The target was the large ribosomal subunit protein uL23.

Target sequence: MKNIYGVLKGPVLTEKAAILQEIDGQVVFKVHPKSNKIEIKRAIELMFDVKVKDVRTASMRGKEKRVGKTVGQTKEWKKAYVSLAEGEINFTDEI

Starting minibinder sequence: PSEAAVRFALRHNMELNYRADELGASHSEIERLGEMYAREGRRMDPDAARVFEAEVQRILDEIDQ

Modelled complex:
Amino acid sequence: MKNIYGVLKGPVLTEKAAILQEIDGQVVFKVHPKSNKIEIKRAIELMFDVKVKDVRTASMRGKEKRVGKTVGQTKEWKKAYVSLAEGEINFTDEI
Amino acid sequence: PSEAAVRFALRHNMELNYRADELGASHSEIERLGEMYAREGRRMDPDAARVFEAEVQRILDEIDQ
């Protein structure tokens, strides 16, 4: 996508993500499904003033969920696993 | 645009996306916060603020969908 401001949608704050950050130093973000690794790297480096070593992504599709007569679907999203070469990111200070 | 202005816009755009998607913030809440942040952003860098404001409108449009 062409707009760097729409790339990062928020942190992923699951127990699994917290363990990854503690053990491997990887930080997990929810990102726009049309973003690419270059855009994600740049957005993170600008937003947090860090150096990104590597970005891995996984596309996450929304699941259809039926509750009574209503049918909802969670939105698709992309998960980004980010390794830092320099600096650190702490979501408790950023949100 | 200055680096500080870009960082300001990026952080607050991400905050507003998070509030809309994960915390269930209403259209009016996002609109109010967006204007508050846009006012400060215009003081820092009008061009960055204009892009930030466009992204806030995109979030608002998604809420209405």
């Amino acid at each position: 996508m062409k707009n760097i401001y729409g790339v990062l949608k928020g942190p992923v704050l699951t127990e699994k993500a917290a363990i990854l950050q503690e053990i491997d130093g990887q930080v997990v973000f929810k990102v726009h499904p049309k973003s690419n690794k270059i855009e994600i790297k740049r957005a993170i480096e600008l937003m947090f003033d860090v150096k990104v070593k590597d970005v891995r992504t996984a596309s996450m599709r929304g699941k259809e969920k039926r509750v009574g007569k209503t049918v909802g679907q969670t939105k698709e999203w992309k998960k980004a696993y980010v390794s830092l070469a320099e600096g650190e990111i702490n979501f408790t200070d950023e949100i | 645009p200055s680096e500080a202005a870009v960082r300001f816009a990026l952080r607050h755009n991400m905050e507003l996306n998070y509030r809309a998607d994960e915390l269930g913030a209403s259209h009016s809440e996002i609109e109010r916060l967006g204007e508050m942040y846009a006012r400060e952003g215009r003081r820092m860098d009008p061009d960055a603020a204009r892009v930030f404001e466009a992204e806030v409108q995109r979030i608002l449009d998604e809420i209405d969908q």

Every structure and binding outcome described here was predicted by computation rather than measured.

## Round 1: L10K

The starting design served as the first reference, the best design so far. L10K replaced a helix 1 leucine that lay against target Ile4, Tyr5, Leu46 and Met47. Given L10K, the model expected greatly diminished binding, and the mutation was discarded. No reliable bound arrangement emerged, probably because a charged lysine is costly to bury among nonpolar side chains.

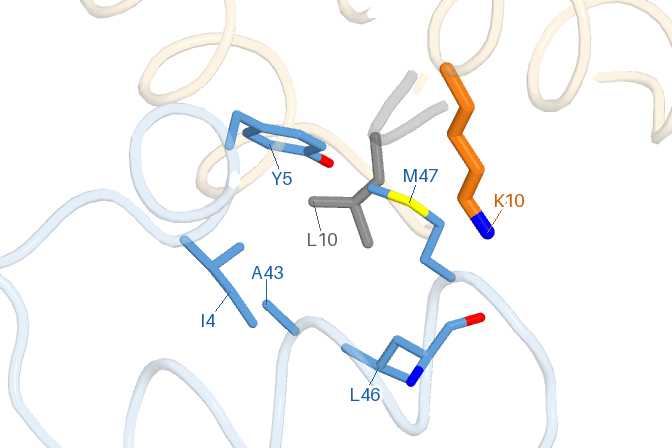
L10K overlaid on the reference pose, with the old side chain in gray, the new one in orange, and target Ile4, Tyr5, Ala43, Leu46 and Met47 in blue. In every panel, a dashed line is a polar contact in that particular model; the text follows the consensus of the predictions, so the two can differ.

## Round 2: A48M/V51N/E55I

A48M/V51N/E55I altered binder helix 3. Ala48 had grazed target Tyr5, Val51 and Glu55 had rested against it, and Glu55 had hydrogen-bonded to target Asn3. The variant was predicted to bind far worse and was dropped. Its placement was uncertain. A polar asparagine beside the tyrosine ring may have been unfavorable, but no mutation was isolated.

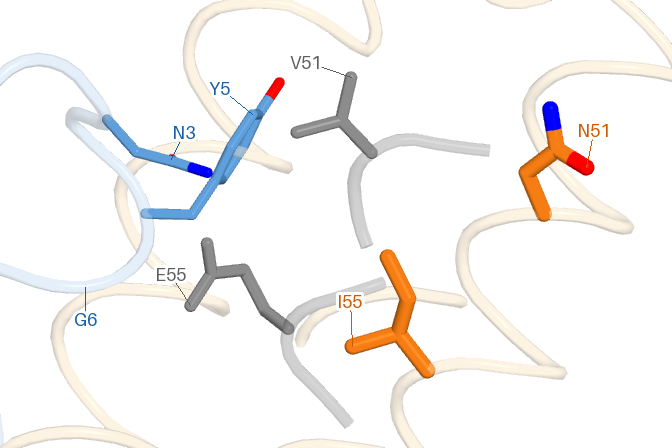
E55I and V51N overlaid on the reference pose, with target Asn3, Tyr5 and Gly6.

## Round 3: A9W/N13T/Y18W

In helix 1, A9W/N13T/Y18W replaced Ala9, which abutted target Tyr5, Asn13, which brushed the same residue, and Tyr18, which covered target Pro11. Carrying these mutations, the binder was expected to bind far worse than the reference, which was retained. The model found no dependable complex. Tryptophan may have been too large for the space occupied by Ala9, although the other mutations could also have contributed.

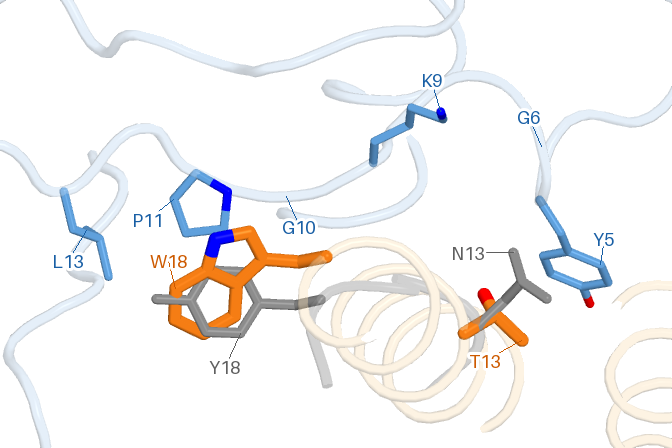
Y18W and N13T, with target Tyr5, Gly6, Lys9, Gly10, Pro11 and Leu13.

## Round 4: A9S/Y18F/D21S

A9S/Y18F/D21S changed the binder residues lying against target Tyr5 and Pro11, together with Asp21, which formed a salt bridge with target Lys30. Given these mutations, the model expected much weaker binding, and none was kept. The variant could not be placed reliably. Loss of the carboxylate and added polarity beside target Tyr5 were both plausible causes.

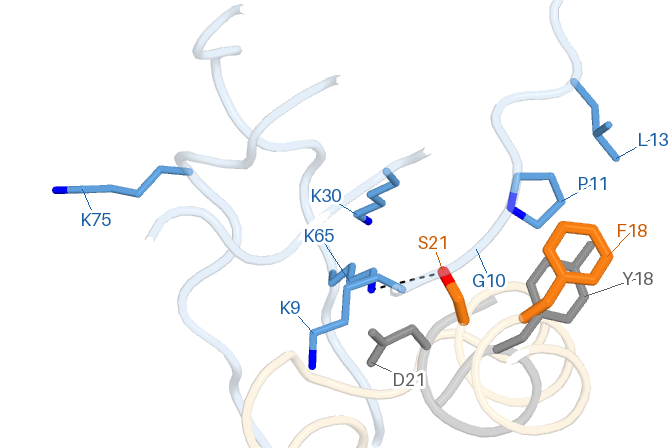
Y18F and D21S, with target residues including Lys9, Pro11, Lys30 and Lys75.

## Round 5: R7L/R11M/E22D

R7L/R11M/E22D replaced charged residues of helix 1. Arg7 had hydrogen-bonded to the backbone of target Leu46 and leaned on Met47, Arg11 had skimmed target Met47, Phe48 and Glu94, and Glu22 had paired with target Lys30. The variant bound far worse in the prediction and was set aside. No trustworthy pose was obtained. Removing the arginines' hydrogen-bond donors or shortening the acid may have loosened the helix from the target.

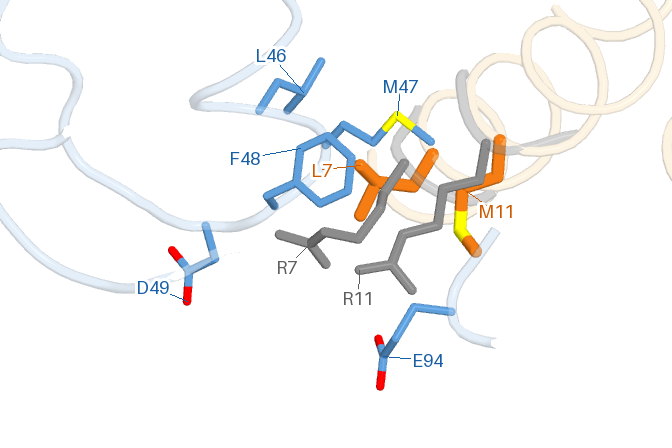
R7L and R11M, with target Leu46, Met47, Phe48, Asp49 and Glu94.

## Round 6: A48L

A48L enlarged a helix 3 alanine that only just reached target Tyr5. Carrying A48L, the binder was predicted to bind far better than the reference and took its place.

Leu48 itself still made only marginal contact with the tyrosine. Elsewhere, binder Val6 settled against target Leu46, Asn13 hydrogen-bonded to the backbone of target Tyr5, and Asp21 gained a salt bridge with target Lys9, while Glu55 lost its contacts with target Asn3. The leucine may therefore have acted indirectly, adjusting how the helices sat on the target.

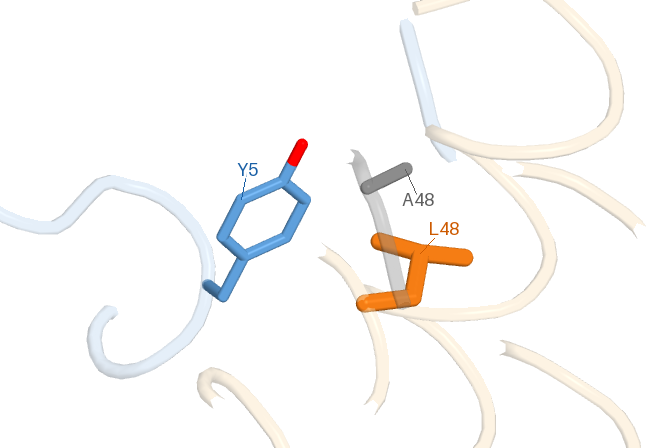
A48L, with target Tyr5.

## Round 7: R11K/N17E/D21V

R11K/N17E/D21V was made in helix 1 of the A48L design. There, Arg11 hydrogen-bonded to the backbone of target Met47 and paired with Glu94, Asn17 lay against target Lys9, and Asp21 bridged target Lys9 and Lys30. Given these mutations, the model expected sharply reduced binding, and the reference stood.

Binder Glu17 formed a salt bridge with target Lys9, but Lys11 scarcely reached target Met47 and Val21 had no stable partner. Target Lys9 also lost its pairing with binder Glu62 and came near the like charge of binder Arg58. The new ion pair apparently could not replace the wider network.

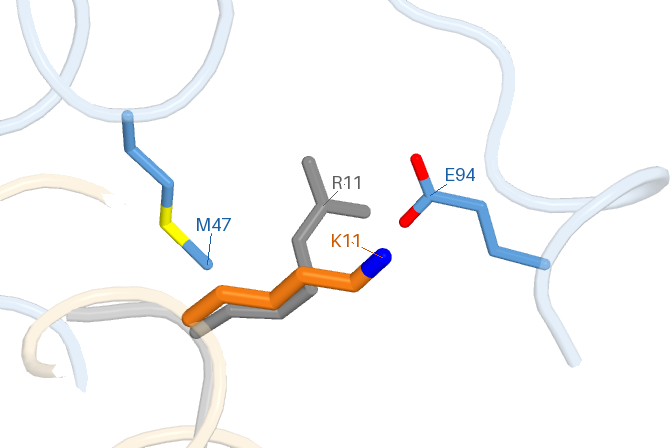
R11K, with target Met47 and Glu94.

## Round 8: E3D

E3D shortened a helix 1 glutamate that sat near the like charge of target Asp49. The E3D variant was predicted to bind about equally well and was not adopted. Asp3 made no persistent contact with the target, so any repulsion that it relieved had probably been minor.

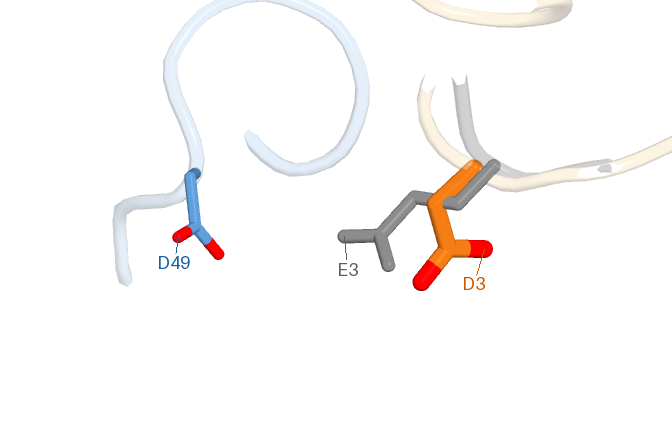
E3D, with target Asp49.

## Round 9: M14Q

M14Q replaced the helix 1 methionine nestled among target Leu8, Lys9, Gly10, Phe29 and Met47. Carrying M14Q, the binder was expected to bind far worse than the reference, and the mutation was dropped.

Gln14 no longer reached target Leu8 or Phe29, and target Tyr5 packed with binder Val6 instead of Asn13. Glutamine resembles methionine in length, but its polar amide was probably ill suited to this hydrophobic site.

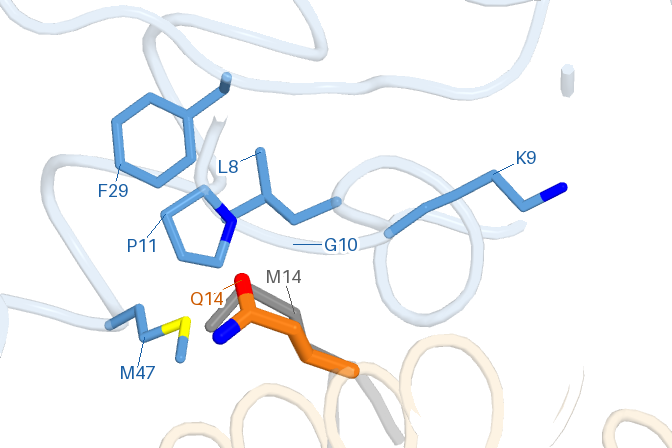
M14Q, with target Leu8, Lys9, Gly10, Pro11, Phe29 and Met47.

## Round 10: E22W

E22W replaced the helix 1 glutamate that paired with target Lys30. Given E22W, the model expected much poorer binding, and the reference was unchanged.

Trp22 merely brushed target Pro11 and Leu13. Binder Asp21 also lost its salt bridge with target Lys9, and Asn13 its packing against target Tyr5. The ring apparently buried too little surface to repay the lost charge pairing.

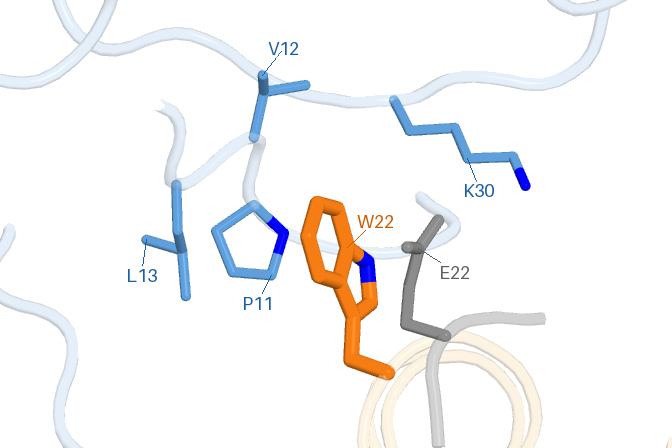
E22W, with target Pro11, Val12, Leu13 and Lys30.

## Round 11: V6I/N13L/R58L

V6I/N13L/R58L spanned helices 1 and 3. Val6 had rested on target Leu46, Asn13 had contacted target Tyr5 and hydrogen-bonded to its backbone, and Arg58 had grazed target Asn3. The variant was predicted to bind better and became the reference.

Binder Leu13 lay against target Tyr5 without the hydrogen bond, and Glu55 gained packing there too. Ile6 lightly touched target Tyr5 and Leu46, whereas Leu58 had no lasting target contact. Leucine at position 13 may have suited both the aromatic ring and its own helix, but the gain could not be assigned to one mutation.

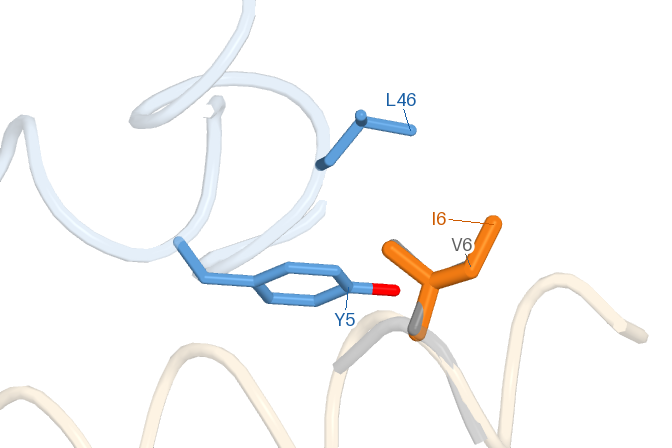
V6I, with target Tyr5 and Leu46.

## Round 12: M14W

M14W enlarged binder Met14, which in this reference contacted target Leu8, Lys9, Gly10 and Met47. Carrying M14W, the binder was computed to bind far worse than the reference, and methionine was kept.

Trp14 retained those neighbors and added target Pro11, Phe48, Phe91 and Glu94. Binder Glu3 gained packing with target Leu46 and Asn17 a hydrogen bond to target Lys9, while Gln65 lost one to target Lys75. These broader contacts did not explain the result, although the rigid ring may have fitted only with strain.

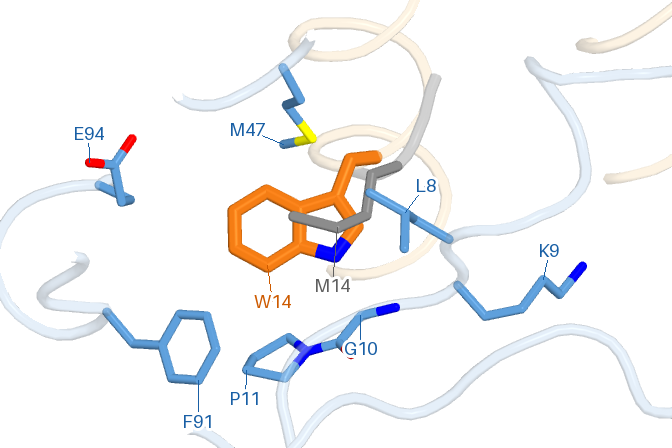
M14W, with target Leu8, Lys9, Gly10, Pro11, Met47, Phe91 and Glu94.

## Round 13: G41L

G41L replaced a helix 2 glycine that had no regular contact with the target. Given G41L, the model expected improved binding, and the variant became the reference.

Leu41 likewise stayed clear of the target. Binder Ile6 and Leu48 now packed against target Leu46 and Tyr5, respectively, while Arg11 lost its hydrogen bond to the backbone of target Met47 and Glu55 its packing with target Tyr5. Because leucine favors helices far more than glycine does, it may have steadied the binder's fold.

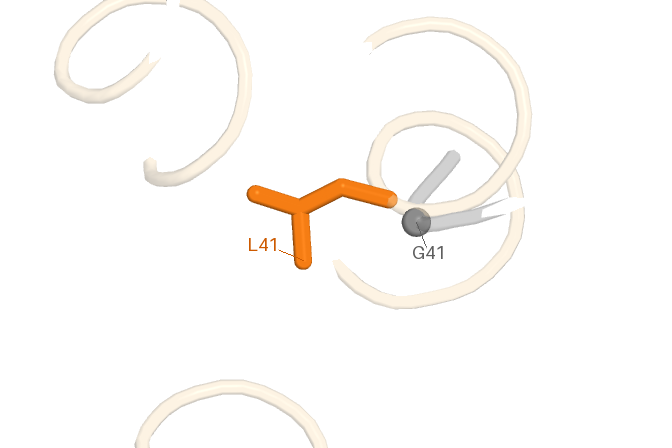
G41L, with no target residue near enough to be drawn.

## Round 14: A9L/D21W/E22D

A9L/D21W/E22D changed helix 1, where Ala9 abutted target Tyr5, Asp21 paired with target Lys9 and Lys30, and Glu22 also paired with Lys30. The variant bound worse in the prediction and was not kept.

Leu9 and Asp22 preserved their predecessors' interactions, but Trp21 only skimmed target Lys30 and Lys75, and binder Leu10 lost contact with target Ile4. The missing charge at position 21 was a plausible cause, consistent with rounds 4 and 7, although that position was never changed alone.

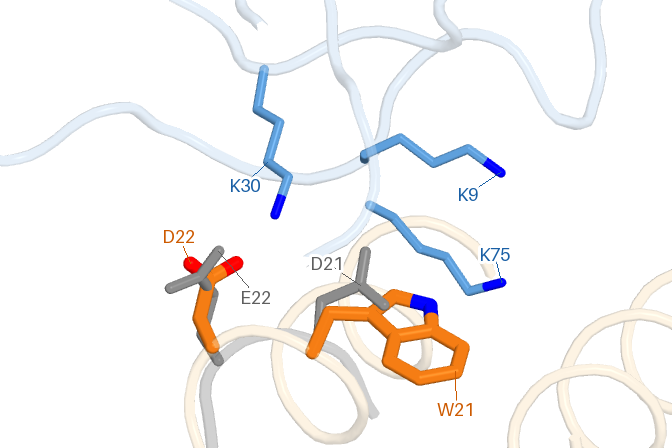
D21W and E22D, with target Lys9, Lys30 and Lys75.

## Round 15: R7L

R7L replaced the helix 1 arginine that hydrogen-bonded to the backbone of target Leu46 and Met47 and lay along Met47. Carrying R7L, the binder was expected to bind worse than the reference, which was retained.

Leu7 still contacted target Met47, but its side chain could not donate hydrogen bonds, and binder Ile6 lost its packing with target Leu46. Arginine's polar tip thus seemed to provide anchoring that nonpolar contact alone did not.

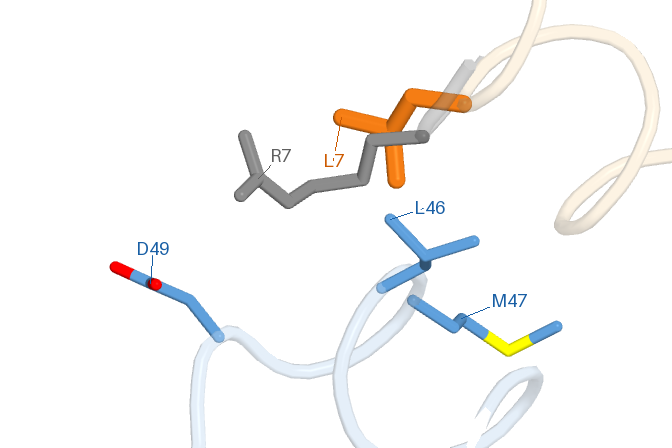
R7L, with target Leu46, Met47 and Asp49.

## Round 16: I6L/R7K/N17Y

In helix 1, I6L/R7K/N17Y replaced Ile6, which rested on target Leu46, Arg7, which held the backbone of target Leu46 and Met47, and Asn17, which lay against target Lys9. Given these mutations, the model expected greatly diminished binding, and they were discarded. No convincing complex resulted. Lysine may have failed to reproduce arginine's hydrogen-bond geometry, or tyrosine may have crowded target Lys9, but the effects could not be separated.

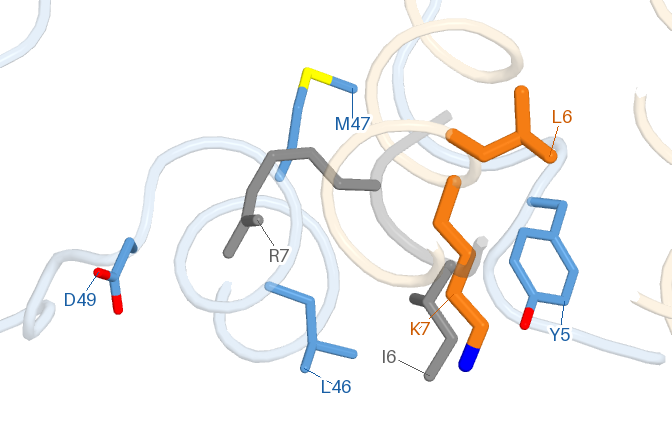
R7K and I6L overlaid on the reference pose, with target Tyr5, Leu46, Met47 and Asp49.

## Round 17: L48A

L48A restored alanine in helix 3, where Leu48 now packed against target Tyr5. The L48A variant was predicted to bind far worse, and leucine was kept.

Ala48 had no consistent target contact. Although binder Glu55 regained packing with target Tyr5, Ile6 lost its packing with target Leu46, Arg7 its hydrogen bond to target Met47, and Asp21 its salt bridge with target Lys9. Together with round 6, this suggested that Leu48 helped to seat helix 1 on the target.

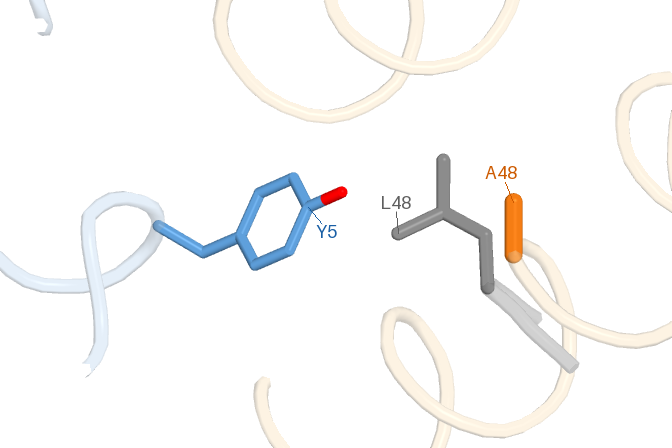
L48A, with target Tyr5.

## Final design

The best design was that of round 13, carrying V6I/N13L/G41L/A48L/R58L. It was predicted to bind far better than the starting design, with a confidently modelled interface.

Final sequence: PSEAAIRFALRHLMELNYRADELGASHSEIERLGEMYARELRRMDPDLARVFEAEVQLILDEIDQ

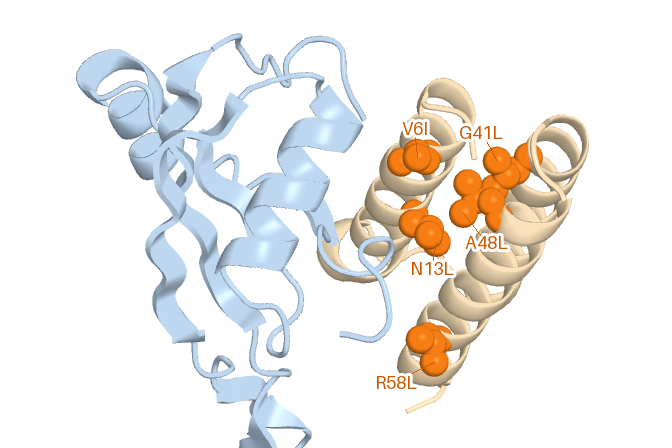
The final complex, with the target in pale blue, the binder in pale orange, and side chains that differ from the start as orange spheres.

## What the predictions favored

The predictions favored a nonpolar center on binder helix 1, with Leu10 against target Ile4, Tyr5, Leu46 and Met47, and a flexible Met14 reaching target Leu8 and Phe29. Binder Ala9, Leu13, Leu48 and Val51 surrounded target Tyr5, while Ile6 covered target Leu46. Binder Tyr18 lay against target Pro11 and Ile95. Leucines at positions 41 and 48 each improved predicted binding on their own, probably in part by supporting the binder's fold or seating.

Around this center, the predictions favored arginine at binder position 7 to hydrogen-bond with the target backbone, along with complementary charges. Binder Arg11 paired with target Glu94, and binder Asp21, Glu22 and Glu62 engaged the basic patch of target Lys9, Lys30 and Lys75. Of these, only Arg7 and Glu22 were tested by single mutations.

The predictions disfavored lysine at position 10, a polar glutamine or bulky tryptophan at 14, alanine at 48, and hydrophobic replacements for the polar anchors at 7 and 22. Touching more of the target did not by itself improve predicted binding.